The target is glutathione transferase from Strongyloidea.

Target sequence (residues cited without a prefix): MQDKLFKEVFLPARDKFFGFMTKFLKESKSGYLVGDSLTFADLYLAETSAEFAKDFPSTYDGFPEVKAHAEKIRSIPALKKWIETRPVTKF

Starting antibody Fv (heavy chain H: and light chain L:, each numbered sequentially): VH: EVQLVQSGAEVKKPGSSVKVSCKASGGTFSNEVISWVRQAPGQGLEWMGVILILLDTTNYAQKFQGRVTITADESTSTAYMELSSLRSEDTAVYYCARLAFDEEQGGFKSYWGQGTLVTVSS VL: NFMLTQPHSVSESPGKTVTISCTRSSGSSGYSLLQWYQQRPGSAPTTVIYDDSYRPSGVPDRFSGSIDSSSNSASLTISGLKTEDEADYYCQSLSISRLIMVFGGGTKLTVL

Modelled complex:
Amino acid sequence: MQDKLFKEVFLPARDKFFGFMTKFLKESKSGYLVGDSLTFADLYLAETSAEFAKDFPSTYDGFPEVKAHAEKIRSIPALKKWIETRPVTKF
Amino acid sequence: EVQLVQSGAEVKKPGSSVKVSCKASGGTFSNEVISWVRQAPGQGLEWMGVILILLDTTNYAQKFQGRVTITADESTSTAYMELSSLRSEDTAVYYCARLAFDEEQGGFKSYWGQGTLVTVSS
Amino acid sequence: NFMLTQPHSVSESPGKTVTISCTRSSGSSGYSLLQWYQQRPGSAPTTVIYDDSYRPSGVPDRFSGSIDSSSNSASLTISGLKTEDEADYYCQSLSISRLIMVFGGGTKLTVL
């Protein structure tokens, strides 16, 4: 049952969403989704993909631009410090 | 400077709908998150829903699911909240709030509109 | 889905320090952005703390925010209390991945 939901629901939704995001990222000169600066959309993509990757190590397979983006966003000094110092229960 | 200017106060009858506008200036509208929050007289802040404009993605509080619609028009930098099937309990001040990256200080700061009073009375 | 609990009211004398708590009822994984708002009667809320502890330009440095991981809570601390600090204060959390906002019930600060 869980494997069926993963293959039939989660993977197709991931493919559609990450495929759409890949188009934005391939057109990006800054490495952000839009323009030259961080937006909430960048946080949304990076955090959703990281949550999937916790449960599914293959999350970024076939989507190297989404993987690179997540690494870029989570490596921003202000955000990296915030991520490293947050409570265990993710407040 | 980021500013949000909302439409004026409205008086509505039960069963009708209201559509409140929220015009943004300053910053980049299409990259932003707009939330709608209401406050009934003497009560706290109550979240209604949110739109992530770039992705045209909305999420609504369960209480308002089916009655609220949040939209954005990028050409006019204006967000809208429409609430249908109005009841007297919907009398409140309705706020839009924008979450935007602060390039000078870093981080995502909320900016609030001035509020729109909607009165629902028979 | 979770709730944010704040005390209904707090009071303290001018010049003293007050701390307003904001406690998360239960947790799901994922990161959230935390804001603190001040609302004076008849006015829209204004941001006094964003992203846990950052202070907007124009907000006095006697306002500070913090996170306490051991108690699953956040705190707004106002030192050197002034009568103009008398207002309602709300914490708000935004779950980034779920795109859900949660407001605390609000705290009325009285400066006696």

All structures and binding effects described here are computed predictions, not laboratory measurements.

## Trial 1

Q: The starting design has no reliable placement on the target, so its contacts are unknown. What comes of L:L94A + L:I96L, which shortens one hydrophobic side chain in CDR-L3 and reshapes another?

A: The variant is inferior by the score, and the start remains the working design. The antibody still cannot be placed with confidence, so no contacts explain the decline.

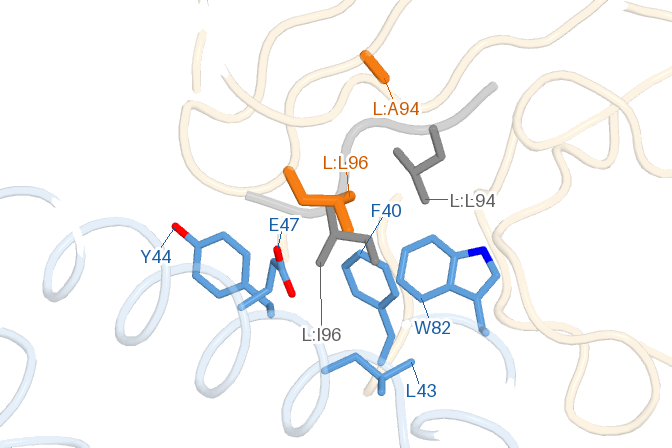
L:L94A + L:I96L near target Phe40, Leu43 and Glu47, with old side chains in gray, new ones in orange and target residues in blue. Each close-up shows one of several predicted models, with close polar atoms joined by dashes; the discussion ignores those that don't recur across predictions.

## Trial 2

Q: H:L55V + L:S28A shortens a leucine in CDR-H2 and removes a hydroxyl in CDR-L1, at positions with no known partners. How does it fare?

A: Predicted affinity is about the same, and neither substitution is kept. With the binding geometry still uncertain, this says little about either position.

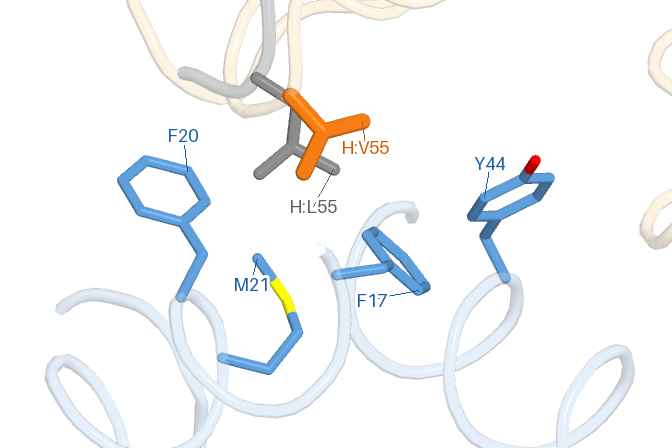
H:L55V beside target Phe17, Met21 and Tyr44.

## Trial 3

Q: H:N31L + H:F101I replaces a polar amide in CDR-H1 and an aromatic ring in CDR-H3, neither with established contacts. What do two aliphatic side chains do here?

A: They are expected to enhance affinity, and both enter the working design. A defined pose appears, with H:Leu31 against Val34 and Thr39, and H:Ile101 against Leu38 and Thr39. This largely nonpolar stretch of target loop probably suits aliphatic partners, though neither substitution can take the credit alone.

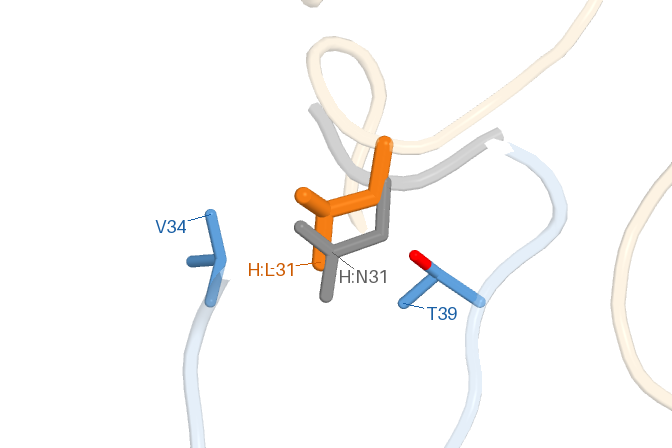
H:N31L beside target Val34 and Thr39.

## Trial 4

Q: In CDR-L3, L:Ser97 touches Glu47 and Thr48 and hydrogen-bonds to Glu51, while L:Leu99 rests on Phe40 and Tyr44. What follows from L:S97D + L:L99Y?

A: The pair is expected to reduce affinity sharply and is discarded. No dependable pose remains. Aspartate would bring a negative charge close to two glutamates, and tyrosine may crowd the aromatic patch. Either or both could be responsible.

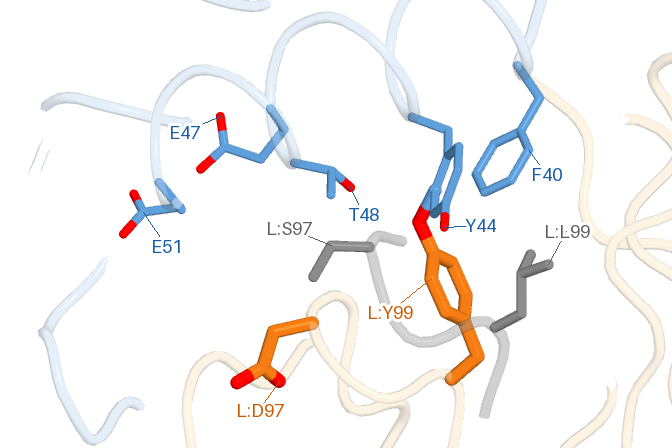
L:S97D + L:L99Y with target Phe40, Tyr44, Glu47 and Glu51.

## Trial 5

Q: H:Leu54 in CDR-H2 contacts Phe24 and Val34. L:Tyr31 in CDR-L1 lies against Trp82 and Ile83, hydrogen-bonding to the latter's backbone. What is the effect of H:L54I + L:Y31R?

A: The variant is roughly level by the score, so the working design stays. H:Ile54 keeps the same partners. L:Arg31 retains Trp82, loses Ile83 and forms a salt bridge with Glu47, but it also approaches the positive Arg74. These gains and costs may cancel.

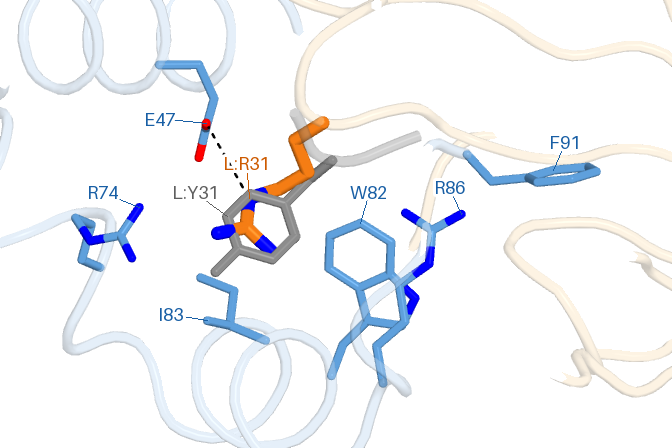
L:Y31R among target Glu47, Arg74, Trp82 and Ile83.

## Trial 6

Q: H:Phe108 in CDR-H3 sits against Thr39, Phe40 and Leu43, and L:Leu99 against Phe40 and Tyr44. How does the design respond to H:F108V + L:L99E?

A: It is far inferior by the score, and the pair is dropped. Its placement becomes uncertain. Both substitutions alter the surroundings of Phe40: valine probably leaves a gap where the ring sits, and glutamate would put a charge against a nonpolar surface, where shedding water is costly.

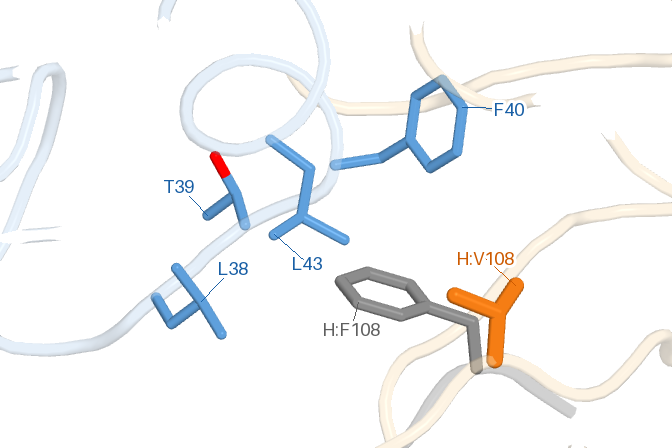
H:F108V, with the variant laid onto the earlier design's pose, near target Thr39, Phe40 and Leu43.

## Trial 7

Q: H:Thr57 in CDR-H2 only grazes Tyr44, which L:Leu99 contacts along with Phe40. What happens with the larger side chains of H:T57L + L:L99W?

A: This combination is expected to reduce affinity and is not kept. The model no longer settles on a pose, perhaps because tryptophan is too bulky. Tyrosine, glutamate and tryptophan at L:99 all appear in inferior variants, which suggests a preference for leucine, although each comes with a second substitution.

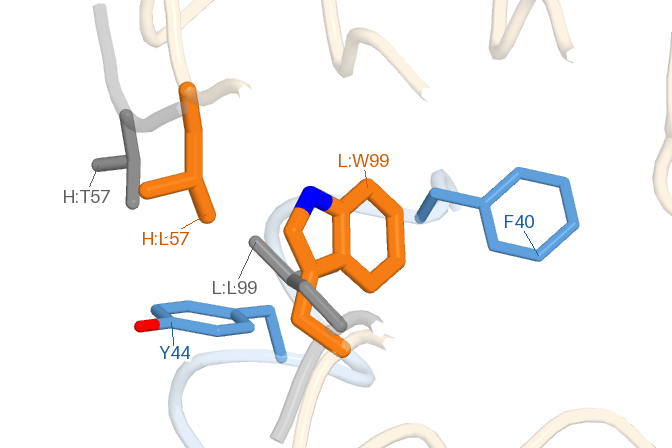
H:T57L + L:L99W beside target Phe40 and Tyr44.

## Trial 8

Q: L:Tyr31 touches Trp82 and Ile83 and hydrogen-bonds to the Ile83 backbone. What does L:Y31M, a flexible nonpolar replacement, do alone?

A: Little change in affinity is expected, and tyrosine stays. L:Met31 contacts Glu47, Trp82 and Ile83 without the hydrogen bond, while H:Phe108 picks up Leu38. That bond seems either dispensable or offset by the added packing.

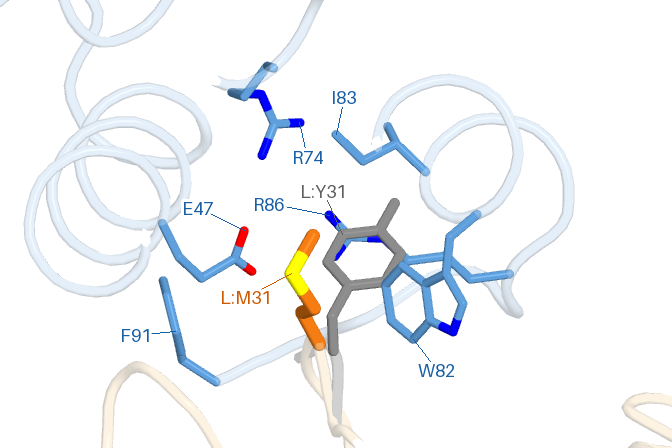
L:Y31M near target Glu47, Trp82 and Ile83.

## Trial 9

Q: H:Leu55 nestles among Phe17, Met21 and Tyr44. In CDR-L2, L:Asp52 hydrogen-bonds to Trp82 and forms a salt bridge with Arg86. Where does H:L55D + L:D52G lead?

A: The result is inferior by the score and is set aside, with no trustworthy pose to inspect. Aspartate is probably a poor match for the hydrophobic patch, and glycine has no side chain to pair with Arg86. Their separate costs are unknown.

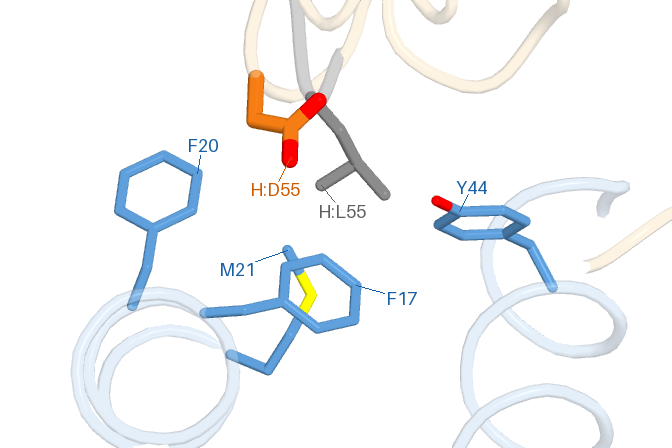
H:L55D among target Phe17, Met21 and Tyr44.

## Trial 10

Q: H:L55V + L:D52I changes the same leucine on the Phe17 patch and the same aspartate facing Trp82 and Arg86. What if both replacements are hydrophobic?

A: These too are expected to reduce affinity, and the working design stands. The pose is again unresolved. Loss of the Arg86 salt bridge is a plausible cause shared with trial 9, but valine may also be too short. Its apparent harmlessness in trial 2 comes from a design with no defined interface.

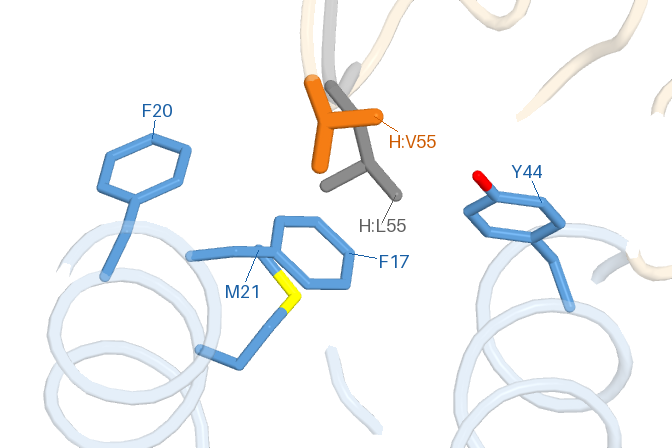
H:L55V with target Phe17, Phe20, Met21 and Tyr44.

## Trial 11

Q: L:Y31H puts a smaller, more polar ring in place of the tyrosine that contacts Trp82 and Ile83. How does it compare?

A: The two designs are about equal by the score, and histidine is not adopted. L:His31 touches and hydrogen-bonds to Glu47 instead. Elsewhere, L:Arg24 gains Lys90 and H:Leu55 loses Phe17. With arginine, methionine and histidine all making little difference, L:31 looks tolerant.

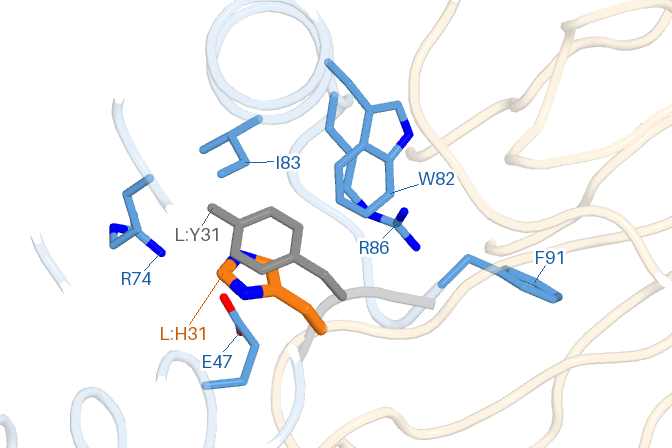
L:Y31H beside target Glu47, Trp82 and Ile83.

## Trial 12

Q: In CDR-H3, H:Ile101 contacts Leu38 and Thr39, while H:Phe108 covers Thr39, Phe40 and Leu43. What results from H:I101L + H:F108L?

A: By the score, the double leucine variant is inferior, so it is dropped. It cannot be positioned reliably. Since both sites stay hydrophobic, shape or size probably matters. As in trial 6, losing the H:Phe108 ring is a possible cause, but neither trial isolates it.

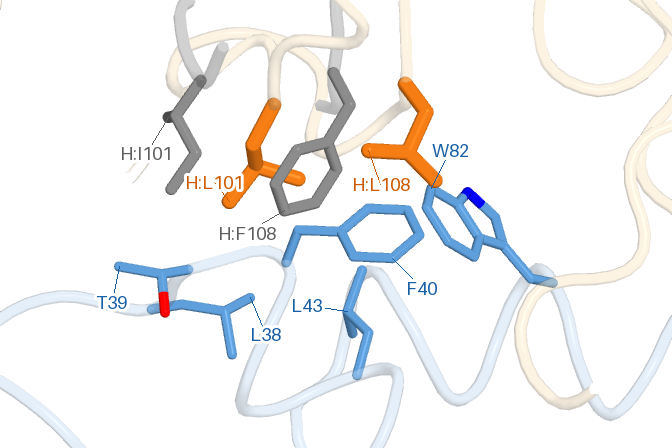
H:I101L + H:F108L near target Leu38, Thr39, Phe40 and Leu43.

## Trial 13

Q: L:Ile96 in CDR-L3 lies against Phe40, Leu43 and Glu47. What does removing one carbon with L:I96V do?

A: The substitution is expected to enhance affinity and joins the working design. L:Val96 keeps all three partners, while H:Phe108 gains Leu38 and L:Ser69 loses Pro87. The contacts do not clearly explain the benefit. A smaller side chain that still branches next to the backbone may let the loop sit more comfortably.

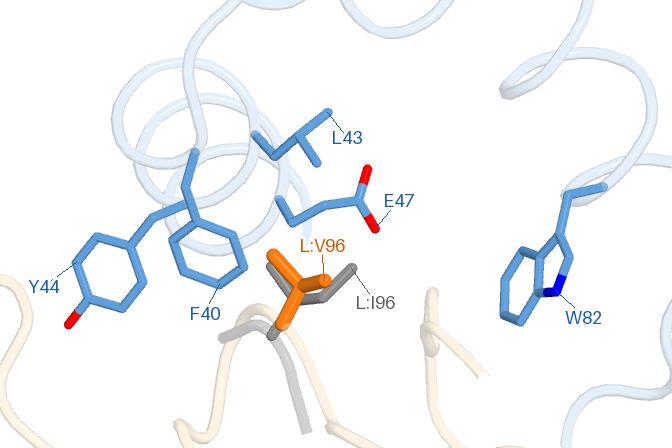
L:I96V beside target Phe40, Leu43 and Glu47.

## Trial 14

Q: Neither L:Ser28 in CDR-L1 nor L:Ser95 in CDR-L3 touches the target consistently. What happens when L:S28R + L:S95K adds two long, positive side chains?

A: The variant is superior by the score, and both are carried forward. L:Lys95 forms a salt bridge with Glu51, whereas L:Arg28 only brushes Val88 and Thr89. Nearby, L:Val96 gains Tyr44, and L:Ser97 trades packing against Thr48 for a backbone hydrogen bond to it. Charge pairing with this acidic helix is the likeliest explanation, although lysine is not tested alone here.

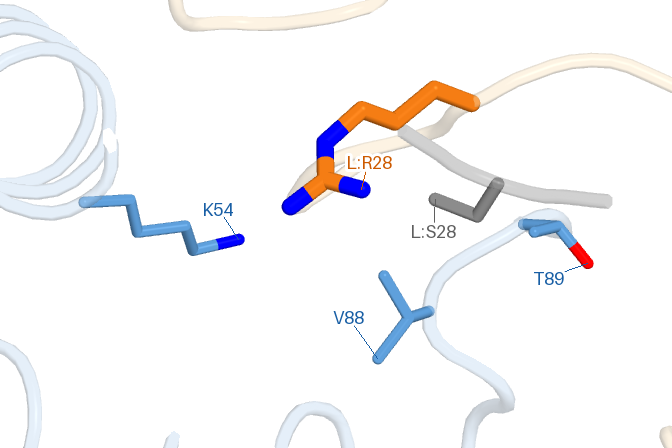
L:S28R, with the old binder laid onto the new pose, near target Lys54, Val88 and Thr89.

## Trial 15

Q: H:Thr57 makes marginal contact with Tyr44, as L:Ser32 in CDR-L1 does with Trp82. How does H:T57I + L:S32H turn out?

A: Together they are expected to enhance affinity, and the working design takes both. H:Ile57 packs against Phe17 and Tyr44, H:Leu55 adds Ala41, and L:His32 just reaches Arg86. Exchanging threonine's hydroxyl for hydrocarbon plausibly extends the hydrophobic contact, though histidine may contribute. The decline with leucine at H:57 in trial 7 could reflect its different shape or the accompanying tryptophan.

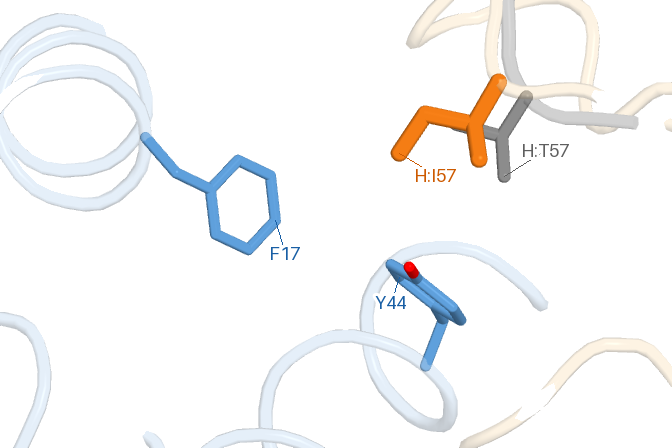
H:T57I beside target Phe17 and Tyr44.

## Trial 16

Q: H:Leu55 now contacts Phe17, Met21, Ala41 and Tyr44, and L:Arg28 leans on Lys90. What does H:L55F + L:R28S change?

A: Expected affinity is essentially unchanged, and neither is kept. H:Phe55 has the same four partners, and L:Ser28 skims Thr89. L:His32 gains Trp82, but H:Leu31 loses Thr39 and H:Leu54 loses Val34. Unless opposing effects cancel, the patch accepts a ring without benefit and L:Arg28 matters little, which would fit a larger role for L:Lys95 in trial 14.

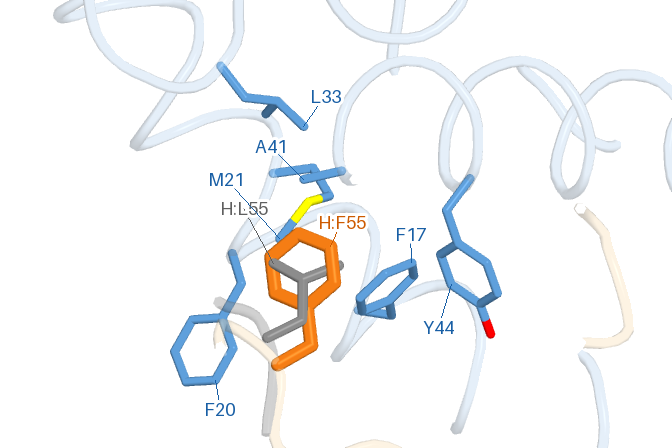
H:L55F among target Phe17, Met21, Ala41 and Tyr44.

## The resulting design

The best design is that of trial 15, carrying H:N31L + H:T57I + H:F101I + L:S28R + L:S32H + L:S95K + L:I96V. It is far superior to the start by the score, and its interface is predicted with moderate confidence.

Final sequence: VH: EVQLVQSGAEVKKPGSSVKVSCKASGGTFSLEVISWVRQAPGQGLEWMGVILILLDITNYAQKFQGRVTITADESTSTAYMELSSLRSEDTAVYYCARLAIDEEQGGFKSYWGQGTLVTVSS VL: NFMLTQPHSVSESPGKTVTISCTRSSGRSGYHLLQWYQQRPGSAPTTVIYDDSYRPSGVPDRFSGSIDSSSNSASLTISGLKTEDEADYYCQSLKVSRLIMVFGGGTKLTVL

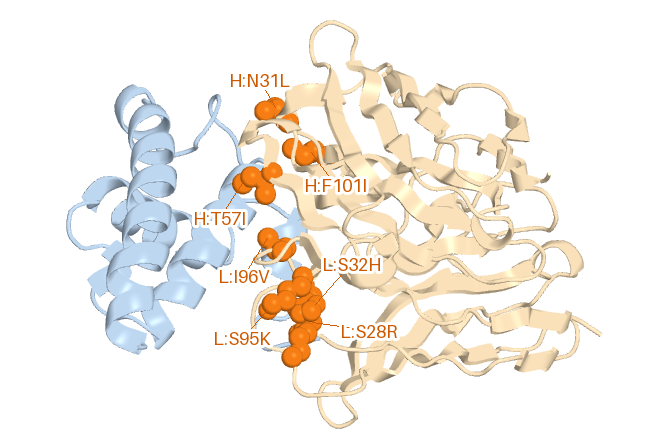
The whole final complex, with the target in pale blue, the binder in pale orange and side chains that differ from the start as orange spheres.

## What this target wants

The predictions favor closely fitted hydrophobic side chains around Phe40, Leu43 and Tyr44. These include valine at L:96, phenylalanine at H:108 and leucine at L:99, supported by H:Leu52, H:Leu99 and L:Leu94. Leucine or phenylalanine at H:55 and isoleucine at H:57 extend the packing toward Phe17, while H:Leu31 and H:Leu54 cover Val34.

Around this core, they favor complementary charges: L:Lys95 and L:Arg98 pair with Glu51, which also takes a hydrogen bond from the small, neutral L:Ser97, and L:Asp52 pairs with Arg86. Positions L:28 and L:31 appear permissive.

The changes to avoid are inferred from paired substitutions, so each is tentative. The predictions disfavor acidic side chains on the hydrophobic patches or beside Glu47 and Glu51, large aromatics at L:99, smaller side chains at H:108 or L:94, and loss of the aspartate facing Arg86.